Side-chain preferences of a minibinder against a BrnT-like toxin

A phenylalanine set between two aspartates marks the site considered here on the target, a BrnT-like toxin from Loccivirinae. Leucines and prolines add to the nonpolar surface of the site, which also includes a histidine, several arginines and an acidic stretch.

Target sequence: MREKLYHREIGFPAGFRPPRDLVMVSYSDHALNAAKDDRYGDMHLPPRMRLSDFDVIEIGVIGNRVSKILFRGELDDERDLCIVLIPNGRGPWKCKTVWINIRTDAHNTLNVAKYERV

Starting sequence of the 91-residue minibinder: PPAVTLPIPEDPALLKHARQLARRANTKVLRARGEPPDFGGIGDLLRAERAGDRITFTVAVESSAPPPERERLIFTADARTDRILEARLER

This is the structural model for those sequences.
């Protein structure tokens, strides 16, 4: 069953709700390396994350299940933090990757053809 | 102008905004200490006081670096521009 992608600029399906706002986060080796190697500086990776502090940018769905969520939130006056989490109910959510965006960097490569319409 | 204690907002959008300001303020403090930015660790909004166009927030924070430490972030933002005017951490 293929993963269907949704983007906030196009629209999200109804019904996603995490079981709690504050989630524990575990980090893949890739995410640890991404945080160390980010061109905009090293960052601390927190063991917990409050989801409501971030904007949801992209959601992946397989069947009826949310398979990944891209969050973006302000890190400082000029930079945003981006993090991809794999939901895991009340257990630790897995961080797939992280990176820093400059606030004005809109990623000019949004490929609308890859996203489902709601 | 005298300081007035504000009620902690129940509106999720206002709470999100306050915590976003807190993350920016925390990053300023961490940078001044020579520490990398930390996108976790912002906890509960404990207090808000307004004096004119300035709001001073007290927010619970926990360092993500080991060993984790529980601290309070106290910061003042310009209510018109959202600019962080000052910030400090207390134990």
């Amino acid at each position: 069953m293929r993963e269907k992608l949704y983007h906030r600029e196009i629209g999200f399906p109804a019904g996603f709700r995490p079981p709690r706002d504050l989630v524990m986060v575990s980090y893949s080796d890739h995410a640890l390396n991404a945080a160390k190697d980010d061109r905009y500086g090293d960052m601390h990776l927190p063991p917990r994350m409050r989801l409501s502090d971030f904007d949801v940018i992209e959601i992946g769905v397989i069947g009826n299940r949310v398979s990944k969520i891209l969050f973006r939130g302000e890190l400082d006056d000029e930079r945003d933090l981006c993090i991809v989490l794999i939901p895991n109910g009340r257990g630790p959510w897995k961080c797939k990757t992280v990176w820093i965006n400059i606030r004005t960097d809109a990623h000019n490569t949004l490929n609308v053809a890859k996203y489902e319409r709601v | 102008p005298p300081a007035v204690t504000l009620p902690i907002p129940e509106d999720p959008a206002l709470l999100k905004h306050a915590r976003q300001l807190a993350r920016r303020a925390n990053t300023k403090v961490l940078r001044a200490r020579g520490e990398p930015p930390d996108f976790g660790g912002i906890g509960d909004l404990l207090r808000a006081e307004r004096a004119g166009d300035r709001i001073t927030f007290t927010v619970a924070v926990e360092s993500s670096a080991p060993p984790p430490e529980r601290e309070r972030l106290i910061f003042t933002a310009d209510a018109r521009t959202d600019r962080i005017l000052e910030a400090r951490l207390e134990r």

All structures and binding effects described here come from computation rather than experiment. Each mutant is made from, and compared with, the best design so far, called the working design.

The change R24Q replaces an arginine in the binder's first helix that lies against target Asp76 and forms salt bridges with target Glu74 and Asp77. The mutant ranks worse. It cannot be placed reliably on the target, probably because a neutral amide is a poor substitute for a cation beside these acids.

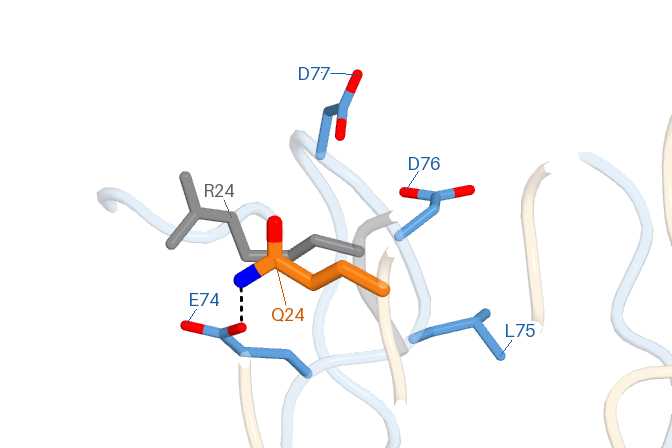
R24Q is shown with the old binder side chain in gray, the new one in orange, and target Glu74, Leu75, Asp76 and Asp77 in blue. Here and below, any dashes link polar atoms that lie close in one sampled model; the text counts only contacts that most of the models share.

In a binder loop, G40T adds a side chain where glycine only grazes target Pro46 and Arg48. This is predicted to impair binding. No dependable complex emerges; threonine may crowd the target or restrict the loop's backbone.

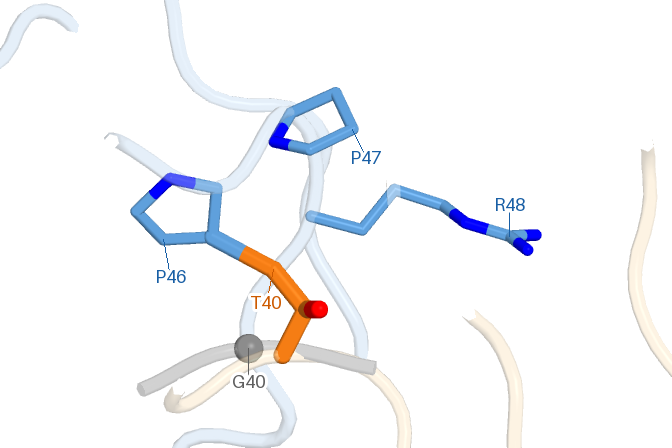
G40T is shown beside target Pro46, Pro47 and Arg48.

R19K alters a first-helix arginine that pairs with target Asp53 while resting against the like-charged target Arg50. The change is predicted to be damaging and leaves the binding mode uncertain. Since lysine is also a cation, shape or hydrogen-bond geometry seems to matter here beyond charge.

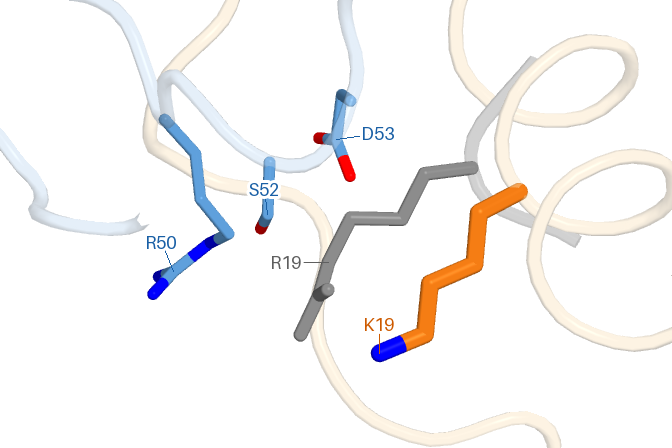
R19K appears with target Arg50, Ser52 and Asp53.

F39V shrinks a binder loop residue that contacts target Pro46, Leu81, Ile83 and Val98. It is predicted to be tolerated, ranking about the same, and is not carried forward. Valine meets target Pro46, Leu75 and Leu81, which suggests that a smaller hydrophobic group can serve this patch.

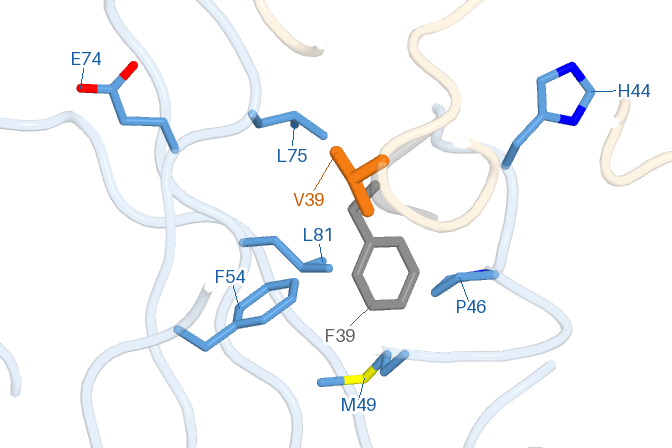
F39V is drawn among target residues including Pro46, Phe54, Leu75 and Leu81.

K16P removes a first-helix lysine that lies on target Asp53 and Phe54 and forms a salt bridge with Asp55. This mutant ranks worse, with no trustworthy placement. Proline both removes the charge and tends to distort helices, and either could be responsible.

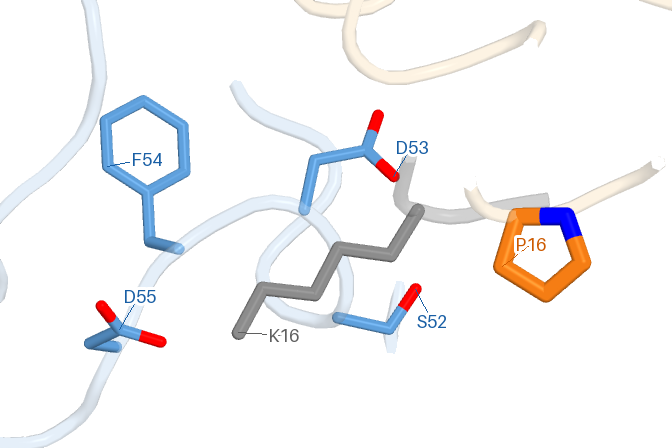
K16P is shown with target Ser52, Asp53, Phe54 and Asp55.

R19L and F39Y come together, replacing the binder arginine paired with target Asp53 and the phenylalanine on the patch around target Leu81. The pair is predicted to impair binding, and its contacts cannot be assigned. Leucine offers the aspartate no polar partner and tyrosine brings a hydroxyl to a nonpolar surface, but the two effects cannot be separated.

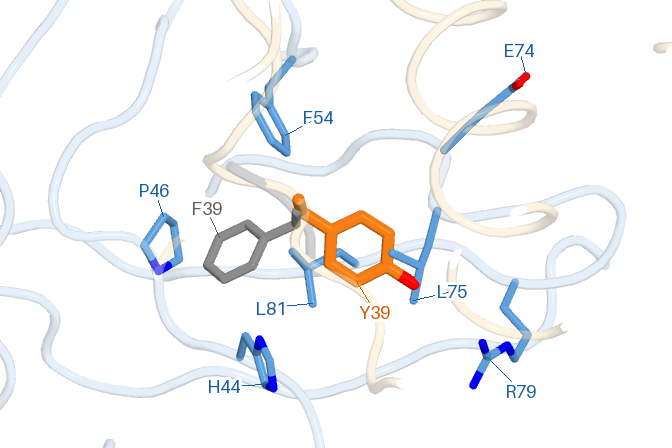
F39Y is laid onto the working design's pose, near target Pro46, Phe54, Leu75 and Leu81.

With R24Y, an aromatic ring replaces the binder arginine that bridges target Glu74 and Asp77. The result ranks worse and yields no convincing complex. A hydroxyl can form hydrogen bonds, but apparently cannot stand in for these ion pairs.

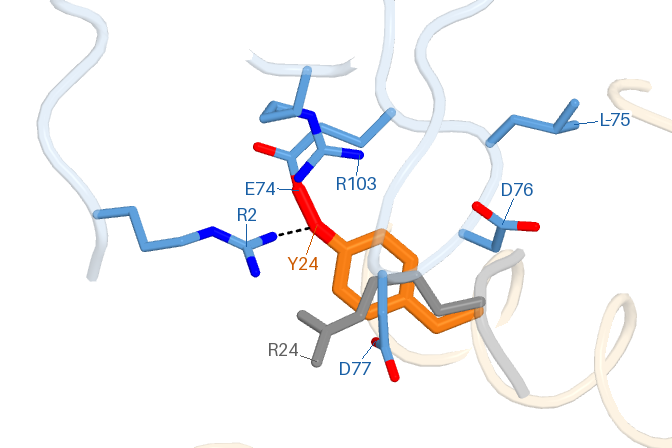
R24Y appears with target residues including Glu74, Asp76, Asp77 and Arg103.

R19Y puts the same ring in place of the binder arginine beside target Arg50 and Asp53. It is predicted to be damaging. The binder's position is unresolved, though tyrosine may be too bulky to present its polar group to the aspartate.

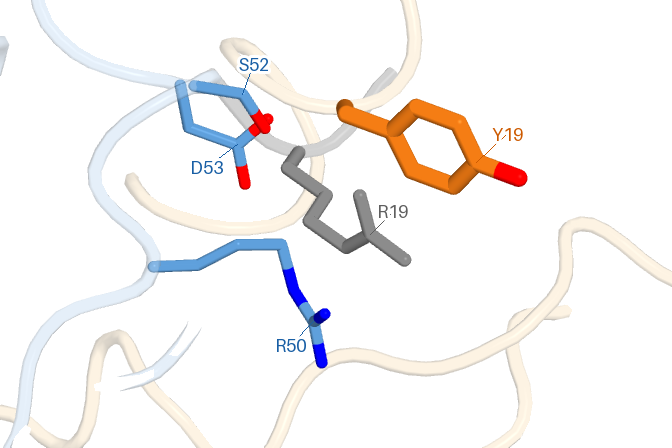
R19Y is drawn beside target Arg50, Ser52 and Asp53.

K16E reverses the charge of the binder lysine paired with target Asp55. Binding is predicted to be impaired, and no reliable arrangement is found. Repulsion from target Asp53 and Asp55 is plausible, and the loss of a cation is shared with the proline mutant.

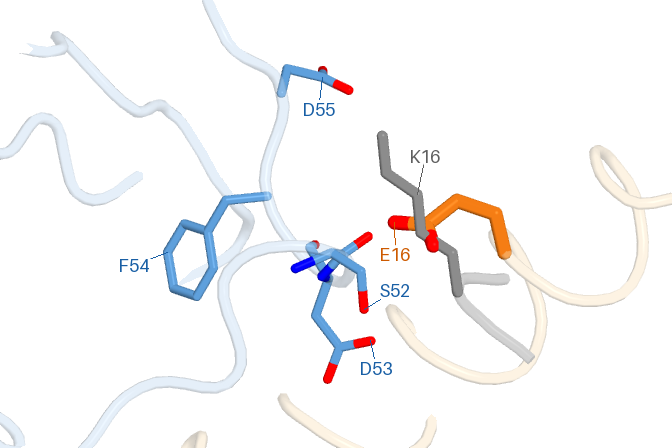
K16E is seen alongside target Ser52, Asp53, Phe54 and Asp55.

R24F exchanges the binder arginine that spans target Glu74, Asp76 and Asp77 for a wholly nonpolar ring. The mutant ranks worse and has no well-defined interface. As with glutamine and tyrosine, the likely cost is leaving these acids without a countercharge.

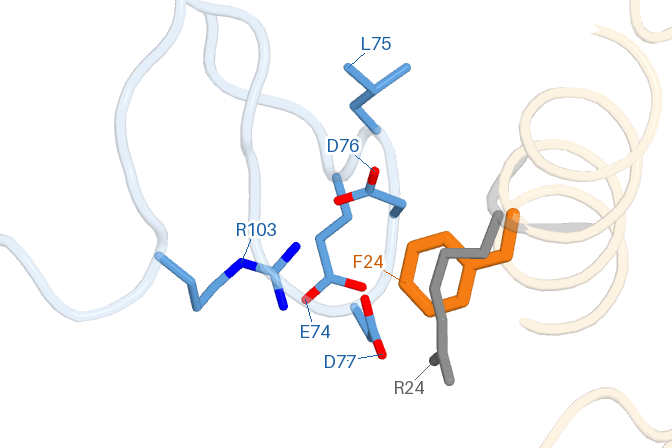
R24F is shown with target Glu74, Leu75, Asp76, Asp77 and Arg103.

Q20N shortens by one methylene a first-helix glutamine that only brushes target Asp53 and Glu74. The mutant ranks far better and becomes the working design. Asn20 rests against target Glu74 and hydrogen-bonds to its backbone, while binder Ser64 loses contact with target Pro46. The shorter, less flexible side chain probably holds its amide at a suitable distance from the target's main chain.

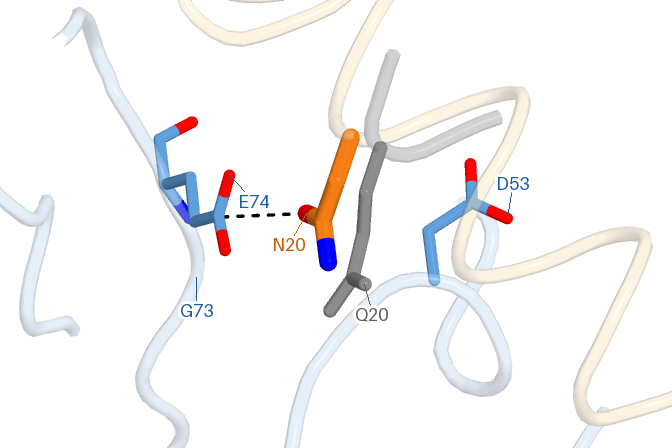
Q20N appears beside target Asp53, Gly73 and Glu74.

The next mutant combines R23K and A65D. In the working design, Arg23 of the first helix touches target Phe54 and hydrogen-bonds to the backbone of Glu74, and binder loop residue Ala65 touches target His44. The combination is predicted to be strongly damaging. Lys23 merely lies against target Glu74, and Asp65 finds no steady partner. Binder Pro37 loses its backbone hydrogen bond with target His44, although binder Asp38 gains a salt bridge with target Arg48. The lost contacts may explain the decline, but neither change can be singled out.

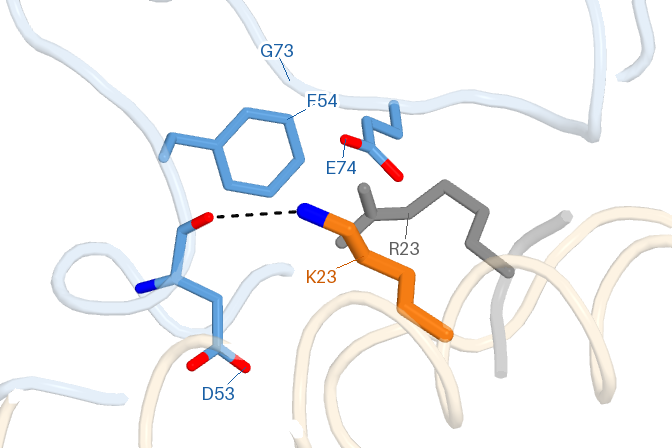
R23K is drawn with target Asp53, Phe54, Gly73 and Glu74.

D38V makes a binder loop aspartate next to target His44 hydrophobic. It ranks far worse. Valine still touches the histidine, while binder Ala65 no longer does. So small a difference in contacts does not readily explain so large an effect.

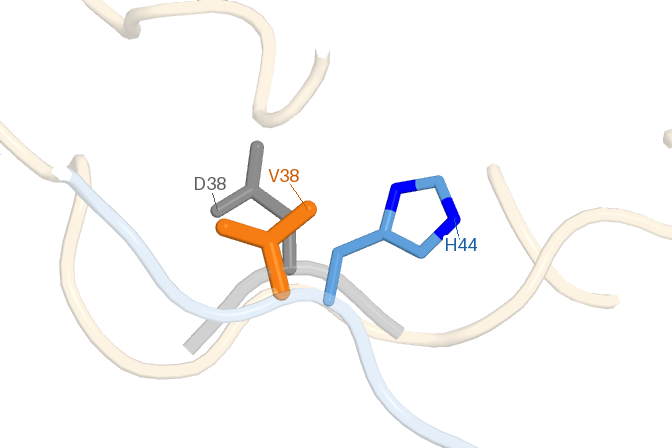
D38V is shown next to target His44.

R24L places an aliphatic side chain where the binder's arginine pairs with target Glu74 and Asp77. This is predicted to impair binding severely. Leucine stays against target Glu74 and Asp76, but the salt bridges vanish and the binder shifts. Every uncharged replacement tried here ranks worse, which points to a need for the positive charge.

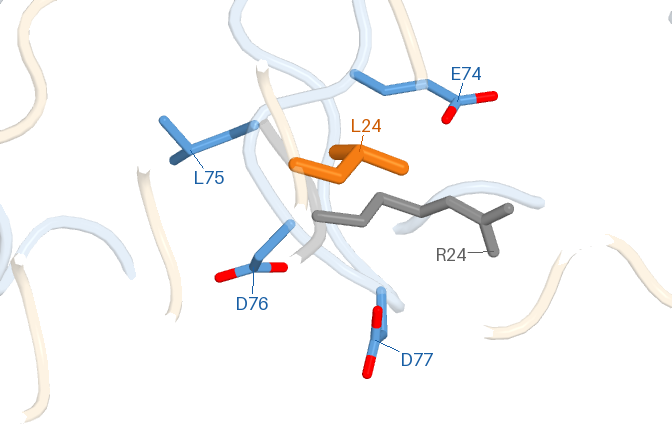
R24L appears with target Glu74, Leu75, Asp76 and Asp77.

P12V replaces a proline of the binder's first helix that leans on target Arg20. The mutant ranks far worse. Valine keeps the same partner, so the contacts offer no explanation; proline's constraint on the backbone may be what matters.

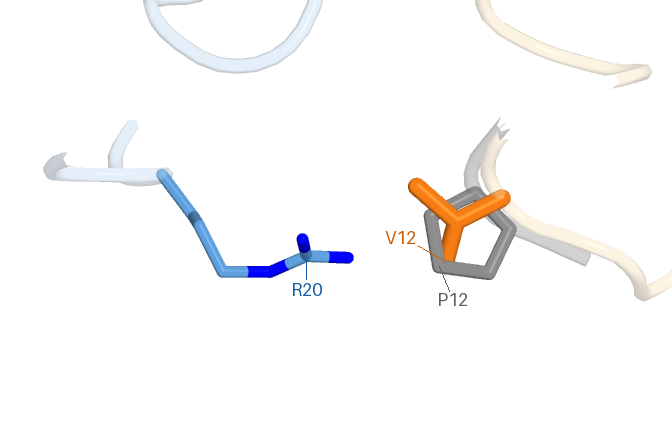
P12V is drawn beside target Arg20.

P37E alters a binder loop proline that touches target Leu75 and shares a backbone hydrogen bond with target His44. The change is predicted to be tolerated, without clear gain, and is not kept. Glu37 simply rests on that histidine, and in a shifted complex target Arg48 gains a salt bridge with binder Asp38 and a backbone hydrogen bond with binder Gly40. These new links may offset those lost.

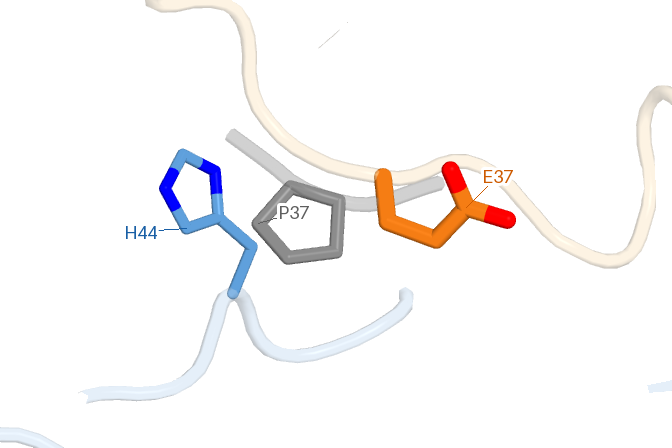
P37E is shown near target His44, with the old binder laid onto the new pose.

R19H substitutes histidine for the binder arginine that pairs with target Asp53 and lies against target Arg50. It is predicted to be advantageous and joins Asn20 in the working design. His19 hydrogen-bonds to the aspartate, and binder Arg31 and Phe39 gain contacts with target Asp76 and Gly73, respectively. Histidine may succeed by keeping a polar bond without the full charge of lysine near Arg50 or the bulk of tyrosine.

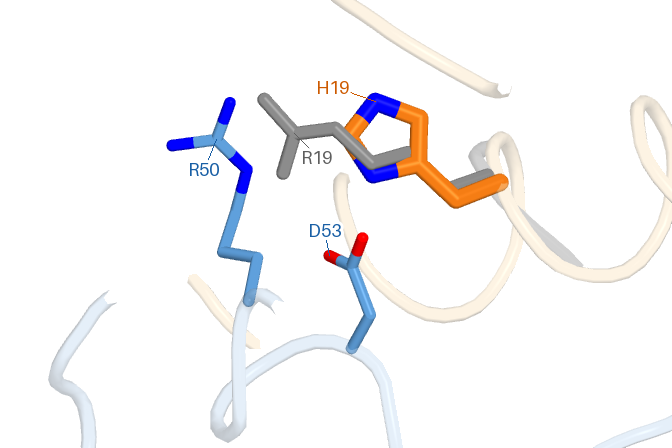
R19H appears alongside target Arg50 and Asp53.

H19R and R23M together restore arginine in place of the histidine bonded to target Asp53 and remove the binder arginine that contacts target Phe54 and the Glu74 backbone. The pair is predicted to improve binding, and both changes are kept. Arg19 regains its salt bridge, and Met23 lies across target Asp53 and Phe54. Binder Asn20 now hydrogen-bonds to the side chain of target Glu74 instead of its backbone, and binder Thr27 trades contact with target Asp76 for Leu75. Methionine plausibly suits the aromatic ring and reduces the crowding of positive charge one helical turn from Arg19, though neither change is tested alone in this background.

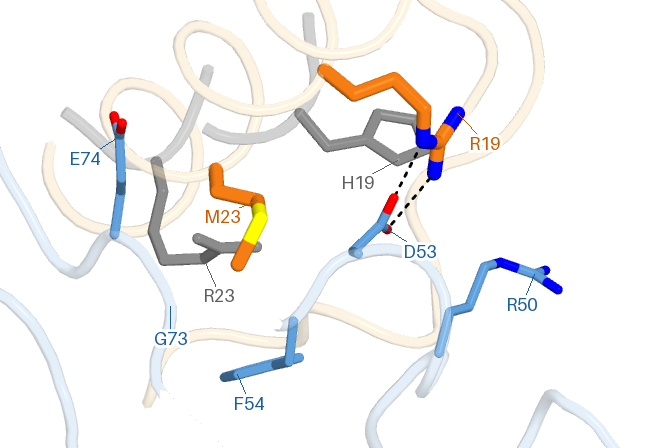
R23M and H19R are shown with target Arg50, Asp53, Phe54, Gly73 and Glu74.

This double mutant is the best design overall. It ranks far better than the start, from which it differs only by Q20N and R23M.

Final sequence: PPAVTLPIPEDPALLKHARNLAMRANTKVLRARGEPPDFGGIGDLLRAERAGDRITFTVAVESSAPPPERERLIFTADARTDRILEARLER

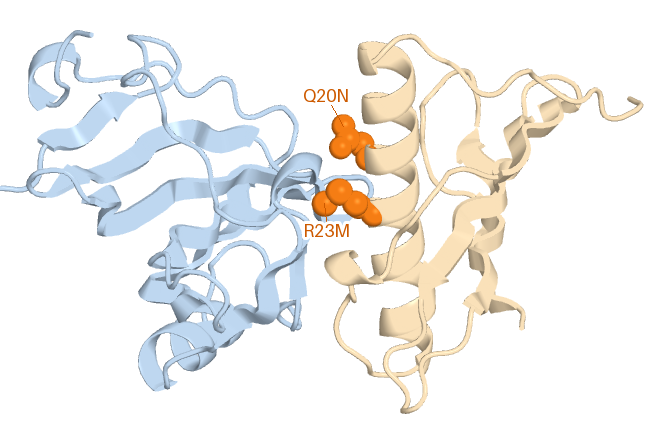
The whole final complex is shown with the target in pale blue, the binder in pale orange and the side chains changed by Q20N and R23M as orange spheres.

The predictions favor a binder helix that meets the target's acids with well-placed cations. Binder Arg24, facing target Glu74 and Asp77, is the clearest case, and Lys16 is preferred to proline or glutamate. Binder position 19 favors arginine or histidine against target Asp53, position 20 a short amide against target Glu74, and position 23, in company with Arg19, methionine against target Phe54. In the final model, binder Arg31 also pairs with target Asp76 and binder Arg83 with target Asp77 and Glu78, although neither is varied.

In the binder loop, the predictions favor a hydrophobic residue at position 39, either phenylalanine or valine, flanked by Asp38 and Gly40, which both engage target Arg48 in the final model. Position 37 accepts glutamate as well as proline. The predictions weigh against uncharged residues at binder position 24, lysine or tyrosine at 19, threonine at 40, and valine at 12 or 38.